Designing a nanobody against ribosome-binding factor A

A loop phenylalanine stands out at this site on ribosome-binding factor A from Solirubrobacterales, with a short strand and several helices around it. The binder is a nanobody, numbered sequentially along its chain. All structures and effects described here come from computer prediction rather than measurement.

Target sequence: MRRVDEAVREVLSDALTGGLKDPRIGFVTVTQVQTSPDLRHAKVFVSVLGDETVRSQTIEGLRSAHGYLQRRVSAQLRIKNTPQLDFFHDDTLDRVERLNALMQDPPEPAA

Starting nanobody: QVQLQESGGGVVGPGGSLRLACAFSGRDVNRLQMAWFRQTPGEERDFVAAINAGGINTSYGDFVEGRFTITRDNAKNTVNLQMNFLKPEDTADYYCAALYQGGRYGGELYWGQGTQVTVSS

The predicted pose of the binder on its target:
């Protein structure tokens, strides 16, 4: 089960790295995939940089690209019953960015 | 790993333009997704613009309002931010960032050292 989750994540990440032509889709990364035991459904968690409008438009664009993304998963994993993909926002990317900023720019008096 | 070097910052008057550049190098540069952030002292970094590795999907922060354009040149491994109609509110340190998709935590963020943009009369 965990191997399937990582395989789906890698396929989707490669697709997003190359880009999708839907203009609603902004800057997005796949953070986690959770595939159901029967392989019929996969929860896809994504982190989107931007405000709430960009986040909602990106999720809509990913959902409208569902057939393409599902076909990529099917082709690369060579499975007959590719899971239906459900997309959810995840703030992991924001959290990592905030931690990096705090660690590299500690509060200091102005020079 | 991944190294980022910003350039192009400086001082301009209101309404002026600047073009920031970020050279990126290291492993898997063709897979790097690139972004610009900005920061004023005492505040969190604000998202400015992002572009995916393929150069197709872009995002901009709300405050950009069509004034900035992000582009990338994968032959030169650079990402650029064209900033037009600059306002005093745009004064900040501008940071280039790279996201490597496929790291240990779903993605890894790399940061440059920043380049200062000052918009003053």
């Amino acid at each position: 089960m965990r191997r399937v989750d990582e395989a789906v994540r890698e396929v989707l990440s490669d697709a997003l790295t190359g880009g999708l032509k839907d203009p609603r889709i902004g800057f997005v990364t796949v953070t986690q995939v959770q595939t159901s035991p029967d392989l019929r459904h996969a929860k896809v968690f994504v982190s989107v940089l931007g405000d709430e409008t960009v986040r909602s438009q990106t999720i809509e664009g990913l959902r409208s690209a569902h057939g393409y993304l599902q076909r990529r998963v099917s082709a690369q994993l060579r499975i007959k019953n590719t899971p239906q993909l459900d997309f959810f926002h995840d703030d992991t990317l924001d959290r990592v960015e905030r931690l990096n900023a705090l660690m590299q720019d500690p509060p200091e008096p102005a020079a | 790993q991944v190294q980022l070097q910003e350039s192009g910052g400086g001082v301009v008057g209101p309404g002026g333009s600047l073009r920031l550049a970020c050279a990126f190098s290291g492993r898997d540069v063709n897979r790097l997704q690139m972004a610009w952030f900005r920061q004023t002292p005492g505040e969190e970094r604000d998202f400015v613009a992002a572009i995916n590795a393929g150069g197709i999907n872009t995002s901009y922060g709300d405050f950009v309002e069509g004034r900035f354009t992000i582009t990338r040149d994968n032959a030169k491994n650079t990402v650029n931010l064209q900033m037009n109609f600059l306002k005093p509110e745009d004064t900040a340190d501008y940071y280039c960032a790279a996201l490597y998709q496929g790291g240990r935590y779903g993605g890894e963020l790399y940061w440059g050292q920043g380049t200062q943009v000052t918009v003053s009369s």

In the starting model, binder Q33, A50 and L99 surround that phenylalanine, target F27. CDR2 follows the target from T17 to I25, while binder L109 and W111 meet the helix bearing target E97. Substitutions always refer to the binder, and each trial is compared with the current lead, initially the starting design.

Trial 1. Problem: What do N30R in CDR1 and Y100L in CDR3 do? Solution: The variant ranks worse. Neither position touches the target consistently, before or after, so the contacts do not explain the decline. The starting design remains the current lead.

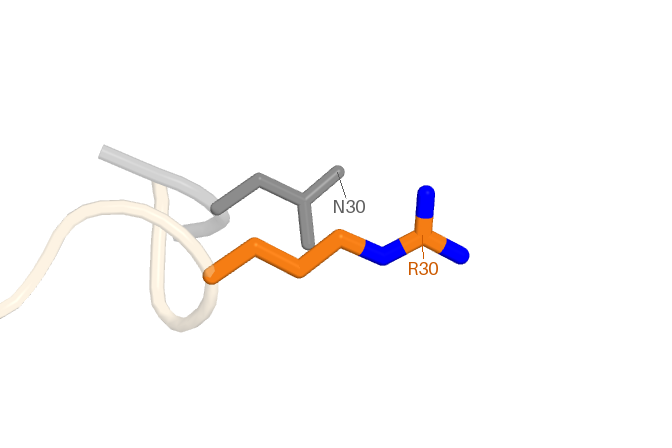
N30R, with no target residue near enough to draw; close-ups show old side chains in gray, new ones in orange and target residues in blue. Each close-up shows one of several predicted models, with close polar atoms joined by dashes; the description keeps to bonds found in a majority of the models.

Trial 2. Problem: How does the design respond to L99F and Y105D, both in CDR3? Solution: The pair is predicted to be tolerated, ranking about level, and is not kept. Leucine touches target F27, T29 and L93, whereas phenylalanine retains only F27. Aspartate gives up the tyrosine's faint contact with target T92. The binder shifts, and new CDR2 hydrogen bonds may offset lost framework contacts with target L49 and G50.

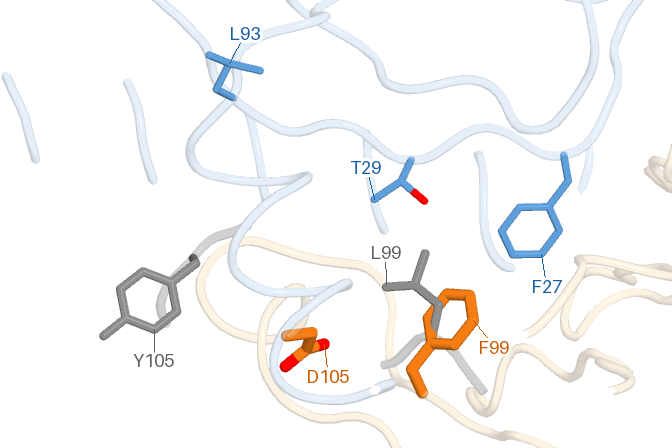
L99F and Y105D with target F27, T29 and L93.

Trial 3. Problem: What follows from G54D in CDR2 with L99D and L109R in CDR3? Solution: This variant is expected to be a weaker binder and is dropped. It cannot be placed reliably on the target. Previously, G54 made a backbone hydrogen bond with target T17, L99 touched target F27 and L93, and L109 touched target V96 and E97. Charges probably suit the leucines' largely nonpolar surroundings poorly, though no substitution is isolated.

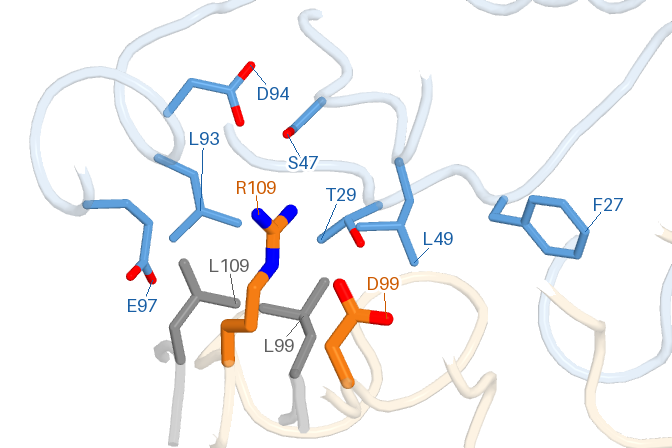
L109R and L99D with target F27, T29, L49, L93 and E97.

Trial 4. Problem: What happens when S59A in CDR2 accompanies L99F? Solution: The modelled interface deteriorates sharply, and the current lead stands. No dependable binding position emerges. S59 only grazed target G26, F27 and V54, but L99F was tolerated alongside Y105D, so suspicion falls on the lost serine hydroxyl or on this particular pairing.

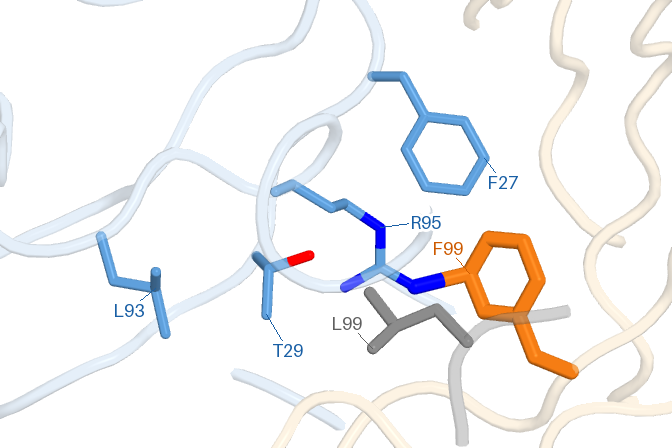
L99F with target F27, T29, L93 and R95.

Trial 5. Problem: How do I56V and S59F, both in CDR2, fare? Solution: They rank far worse and are discarded. The variant's placement is uncertain. Valine shortens a side chain that rested on target G19, while phenylalanine may crowd the serine's place beside target G26 and F27.

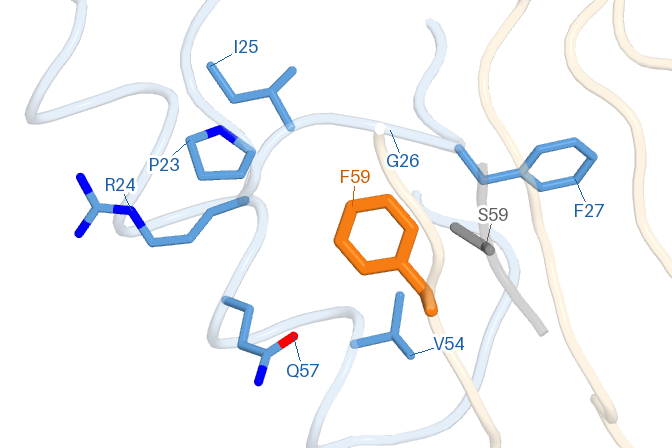
S59F with target P23, I25, G26, F27 and V54.

Trial 6. Problem: What is the effect of R31N in CDR1 with A50D and S59D in CDR2? Solution: The set is predicted to be very damaging and is not adopted. No clear arrangement forms. R31N removes the charge behind a salt bridge with target D14, and both aspartates replace small residues near target F27, whose ring cannot compensate a buried negative charge.

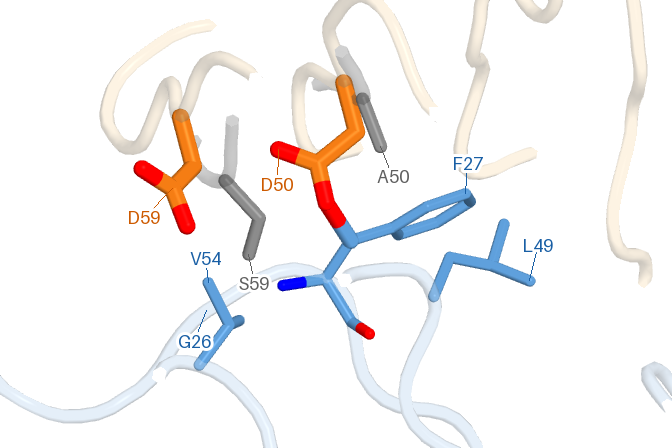
S59D and A50D with target G26, F27, L49 and V54.

Trial 7. Problem: What comes of N30R in CDR1 with G103A and G107P in CDR3? Solution: The modelled interface improves greatly, and this becomes the current lead. Neither glycine had a lasting contact. Now the backbone of A103 hydrogen-bonds to target R9, and P107 rests against target T92. Binder Q33 and S59 gain hydrogen bonds to the backbone of target G26 and I25, respectively, although binder F47 leaves target G50. Replacing flexible glycines may hold CDR3 in a useful shape. R30 still has no steady partner, but individual contributions are unresolved.

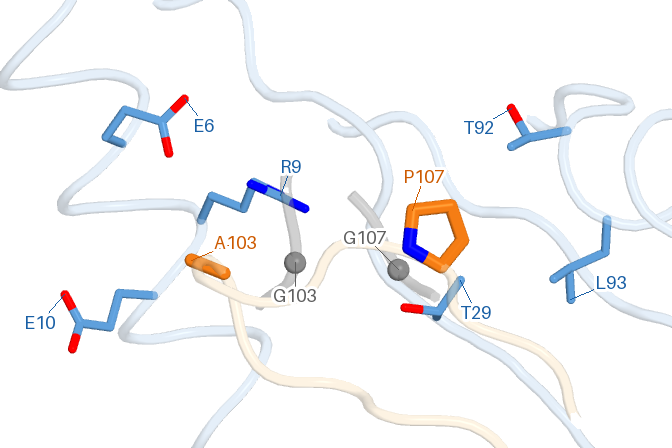
G107P and G103A with target R9, T29, T92 and L93.

Trial 8. Problem: What do V29T in CDR1 and G106P in CDR3 change? Solution: The variant is expected to be a stronger binder and takes over as the current lead. Neither new residue keeps a contact, and the glycine's slight brush with target R9 disappears. Binder N52 gains a hydrogen bond to the backbone of target L16, while others lose contacts, including binder Q33's bond to target G26. The benefit looks indirect, perhaps from further stiffening of CDR3, though V29T could also contribute.

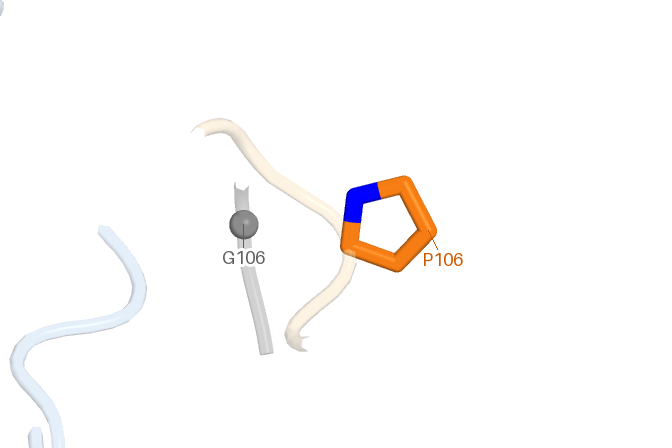
G106P, with the old binder laid onto the new pose and no target residue close enough to draw.

Trial 9. Problem: How does the current lead take S59Y in CDR2 with A98V and L109Y in CDR3? Solution: The result ranks far worse and is set aside. Its position on the target is unresolved. In the current lead, S59 touches target P23 and hydrogen-bonds to the I25 backbone, A98 skims target F27, and L109 lies against target F27, L49 and E97. Every replacement is larger, so crowding is plausible.

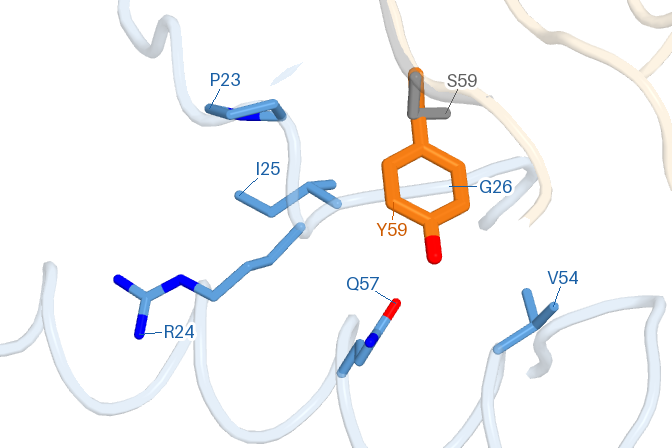
S59Y with target P23, I25, G26 and V54, the variant laid onto the earlier design's pose.

Trial 10. Problem: What results from T58D in CDR2 and Y105F in CDR3? Solution: The pair is expected to hurt, leaving the current lead unchanged. Aspartate loses the threonine's marginal contact with target P23. Phenylalanine, lacking the tyrosine hydroxyl, gives up target T92 and only brushes target R9 and T31. Binder N57 also trades contact with target K21 for a hydrogen bond to the L20 backbone. Either substitution could be responsible.

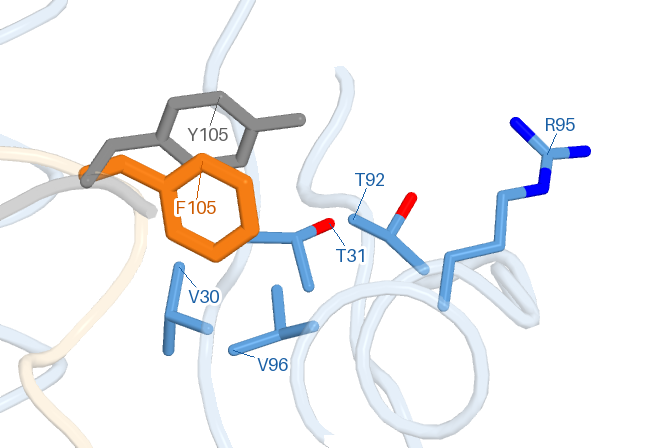
Y105F with target T31, T92, R95 and V96.

Trial 11. Problem: What about A53V and S59I in CDR2 with L99K in CDR3? Solution: A much weaker binder is expected, and it is not retained. The model finds no convincing fit. Valine adds bulk where alanine just reached target T17, isoleucine cannot reproduce the serine's side-chain hydrogen bonding, and lysine brings charge to the leucine's place beside target F27 and L93.

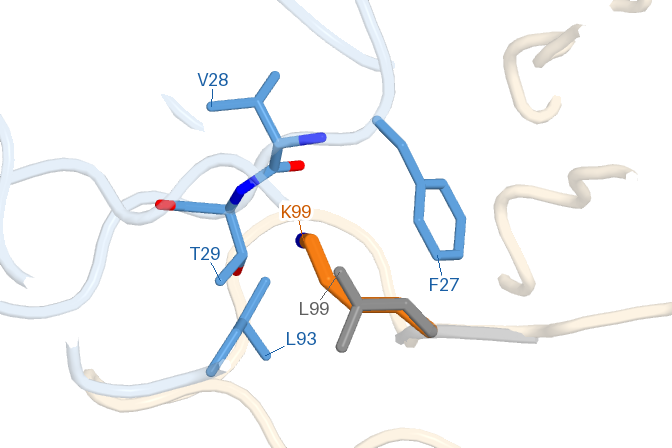
L99K with target F27, V28, T29 and L93, the variant laid onto the earlier design's pose.

Trial 12. Problem: How do N57A in CDR2 and L99I and L109I in CDR3 play out? Solution: The modelled interface deteriorates markedly, so none is kept. N57 touched target K21 and hydrogen-bonded to the backbone of target D22 and I25, while alanine merely skims target I25 to F27. I99 keeps target F27 and L93 but loses T29, and I109 exchanges target F27, L49 and E97 for V96. The binder shifts, pulling its A35 and F37 off target F27 and breaking its R45 salt bridge with target E97. Both the missing amide and the altered branching may matter.

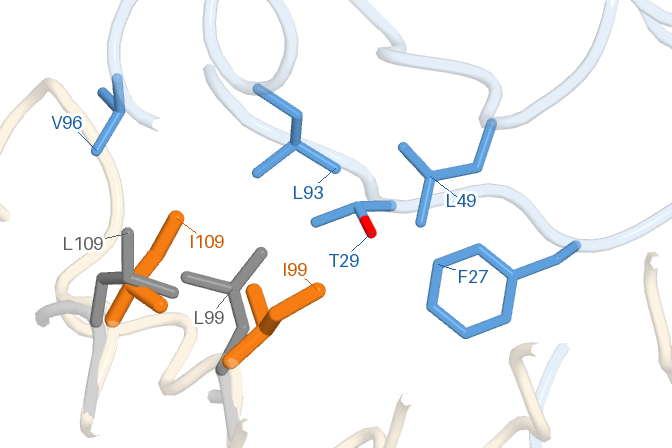
L109I and L99I with target F27, T29, L49, L93 and V96, the old binder laid onto the new pose.

Trial 13. Problem: What happens with I56V in CDR2 plus L99P and G102R in CDR3? Solution: These are predicted to be highly damaging and go no further. No reliable complex emerges. I56 touched target G18, and G102 lay lightly against target R9 and S13, where an arginine could meet like charge. Proline at 99 may distort the backbone while losing the leucine's reach toward target F27 and L93.

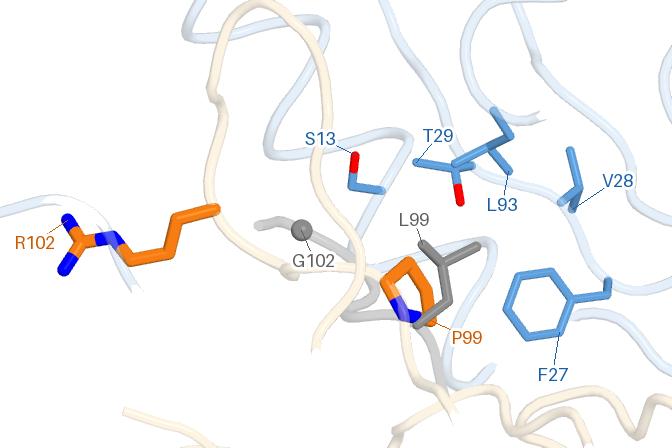
L99P and G102R with target S13, F27, T29 and L93.

Trial 14. Problem: What do A53Y and T58Y in CDR2 and A97Y in CDR3 produce? Solution: The design ranks far below the current lead, which stays. Y53 turns a faint contact with target T17 into close packing and a backbone hydrogen bond, and position 58 moves from grazing target P23 to grazing target I25 to F27. However, Y97 loses the alanine's contact with target F27, as do binder A35 and F37 when the binder shifts. The added bulk may displace the cluster around that ring.

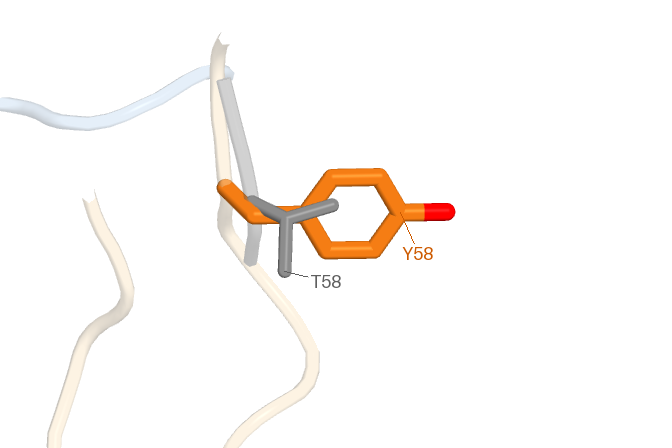
T58Y, with the old binder laid onto the new pose and no target residue near enough to show.

Trial 15. Problem: What is the outcome of A53S and N57A, both in CDR2? Solution: They are expected to hurt considerably and are left behind. S53 adds a hydrogen bond to the backbone of target T17, but A57 touches only target G19, forfeiting the asparagine's bonds to target D22 and I25. Binder N52 also loses its bonds to target L16 and T17, and binder A50 leaves target F27. Both variants carrying N57A fall steeply, which implicates the amide without isolating it.

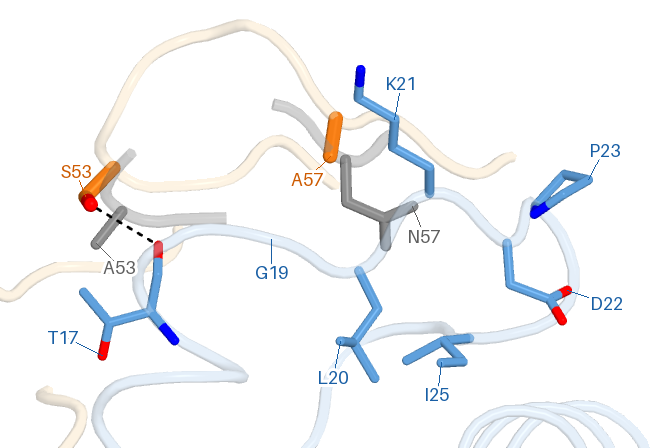
N57A and A53S with target T17, G19, K21, D22 and I25.

Trial 16. Problem: How do Y105L and L109F in CDR3 compare with the current lead? Solution: They rank worse and are not carried forward. L105 keeps target T92 and adds T31, while F109 keeps target L49 and E97 but loses F27. The binder shifts, its A35 and F37 leave target F27, and its Q33 loses a hydrogen bond to the target V28 backbone. New contacts from binder F47 to target L49 and G50 apparently do not compensate.

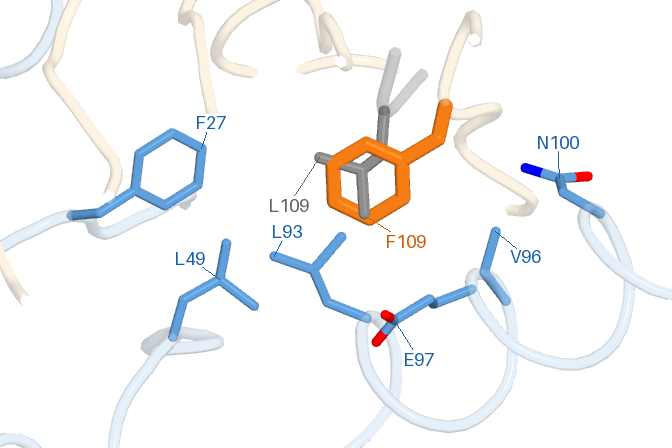
L109F with target F27, L49, L93, V96 and E97.

Trial 17. Problem: What follows from I56D in CDR2 with Q101N and P107G in CDR3? Solution: The variant is expected to bind much more weakly, and the current lead holds. Its placement is indeterminate. Aspartate puts charge where I56 touched target G18, asparagine shortens Q101's reach toward target L16, and glycine removes the proline ring that lay against target T29, T92 and L93. Renewed loop flexibility may contribute too.

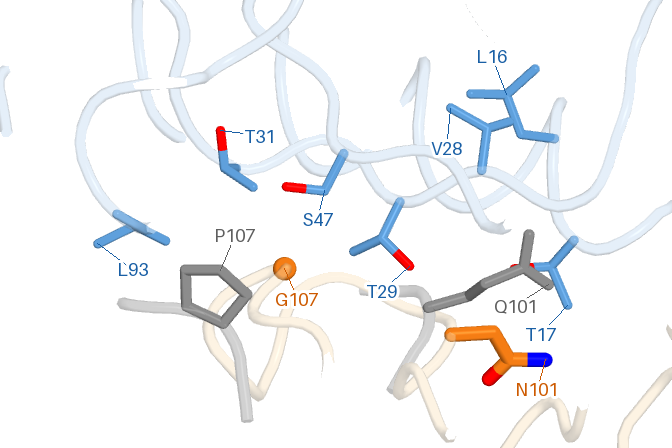
P107G and Q101N with target L16, T29, T31 and L93.

Trial 18. Problem: What do T58A and S59W in CDR2 do together with Y105S in CDR3? Solution: The modelled interface deteriorates severely, and the set is rejected. The variant finds no well-defined seat. T58 only brushed target P23, but tryptophan is probably too large for the serine's place beside target I25, and serine at 105 lacks the ring that met target T92.

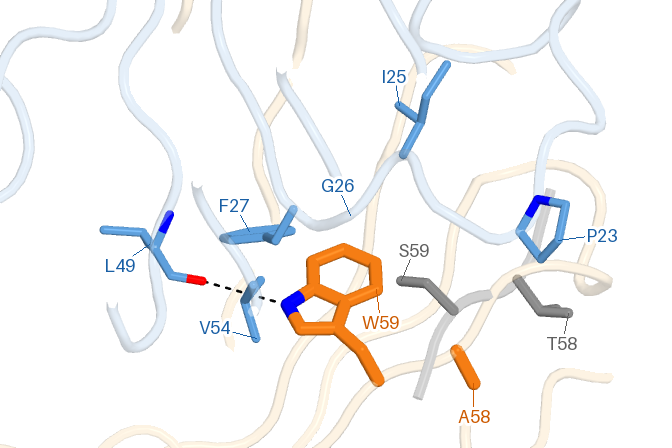
S59W and T58A with target P23, I25, G26 and F27.

The best design overall comes from trial 8 and carries V29T, N30R, G103A, G106P and G107P. It ranks far better than the start, and its interface is predicted with confidence.

Final nanobody: QVQLQESGGGVVGPGGSLRLACAFSGRDTRRLQMAWFRQTPGEERDFVAAINAGGINTSYGDFVEGRFTITRDNAKNTVNLQMNFLKPEDTADYYCAALYQGARYPPELYWGQGTQVTVSS

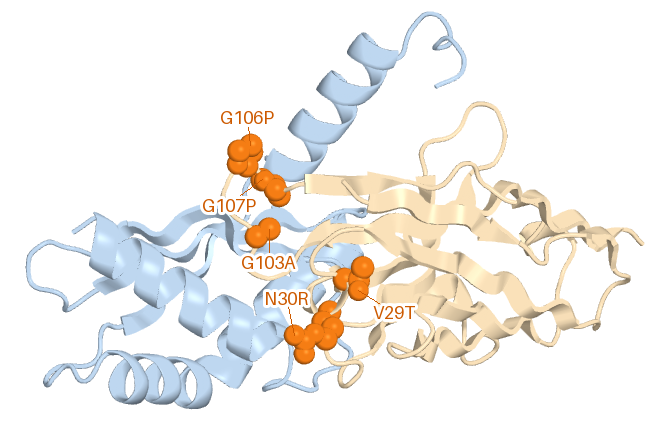
The whole final complex, with the target pale blue, the binder pale orange and side chains that differ from the start as orange spheres.

The predictions favor a close, largely nonpolar enclosure around target F27: small alanines at binder 35, 50 and 97, leucines at 99 and 109, and binder Q33 and F37 alongside. Along the target stretch from L16 to I25, they favor backbone hydrogen bonds from binder N52, G54, N57 and S59. Every variant replacing N57 or S59 ranks far worse, although always with other substitutions present.

In CDR3, the models favor A103, P106 and P107 over the original glycines, with P107 and Y105 against target T92 and the A103 backbone bonded to target R9. Framework R45 and W111 supply a salt bridge and a hydrogen bond to target E97. The predictions argue against charge beside target F27, extra bulk at binder 59 or 97, and changes that gain peripheral contacts while pulling the binder off the F27 ring.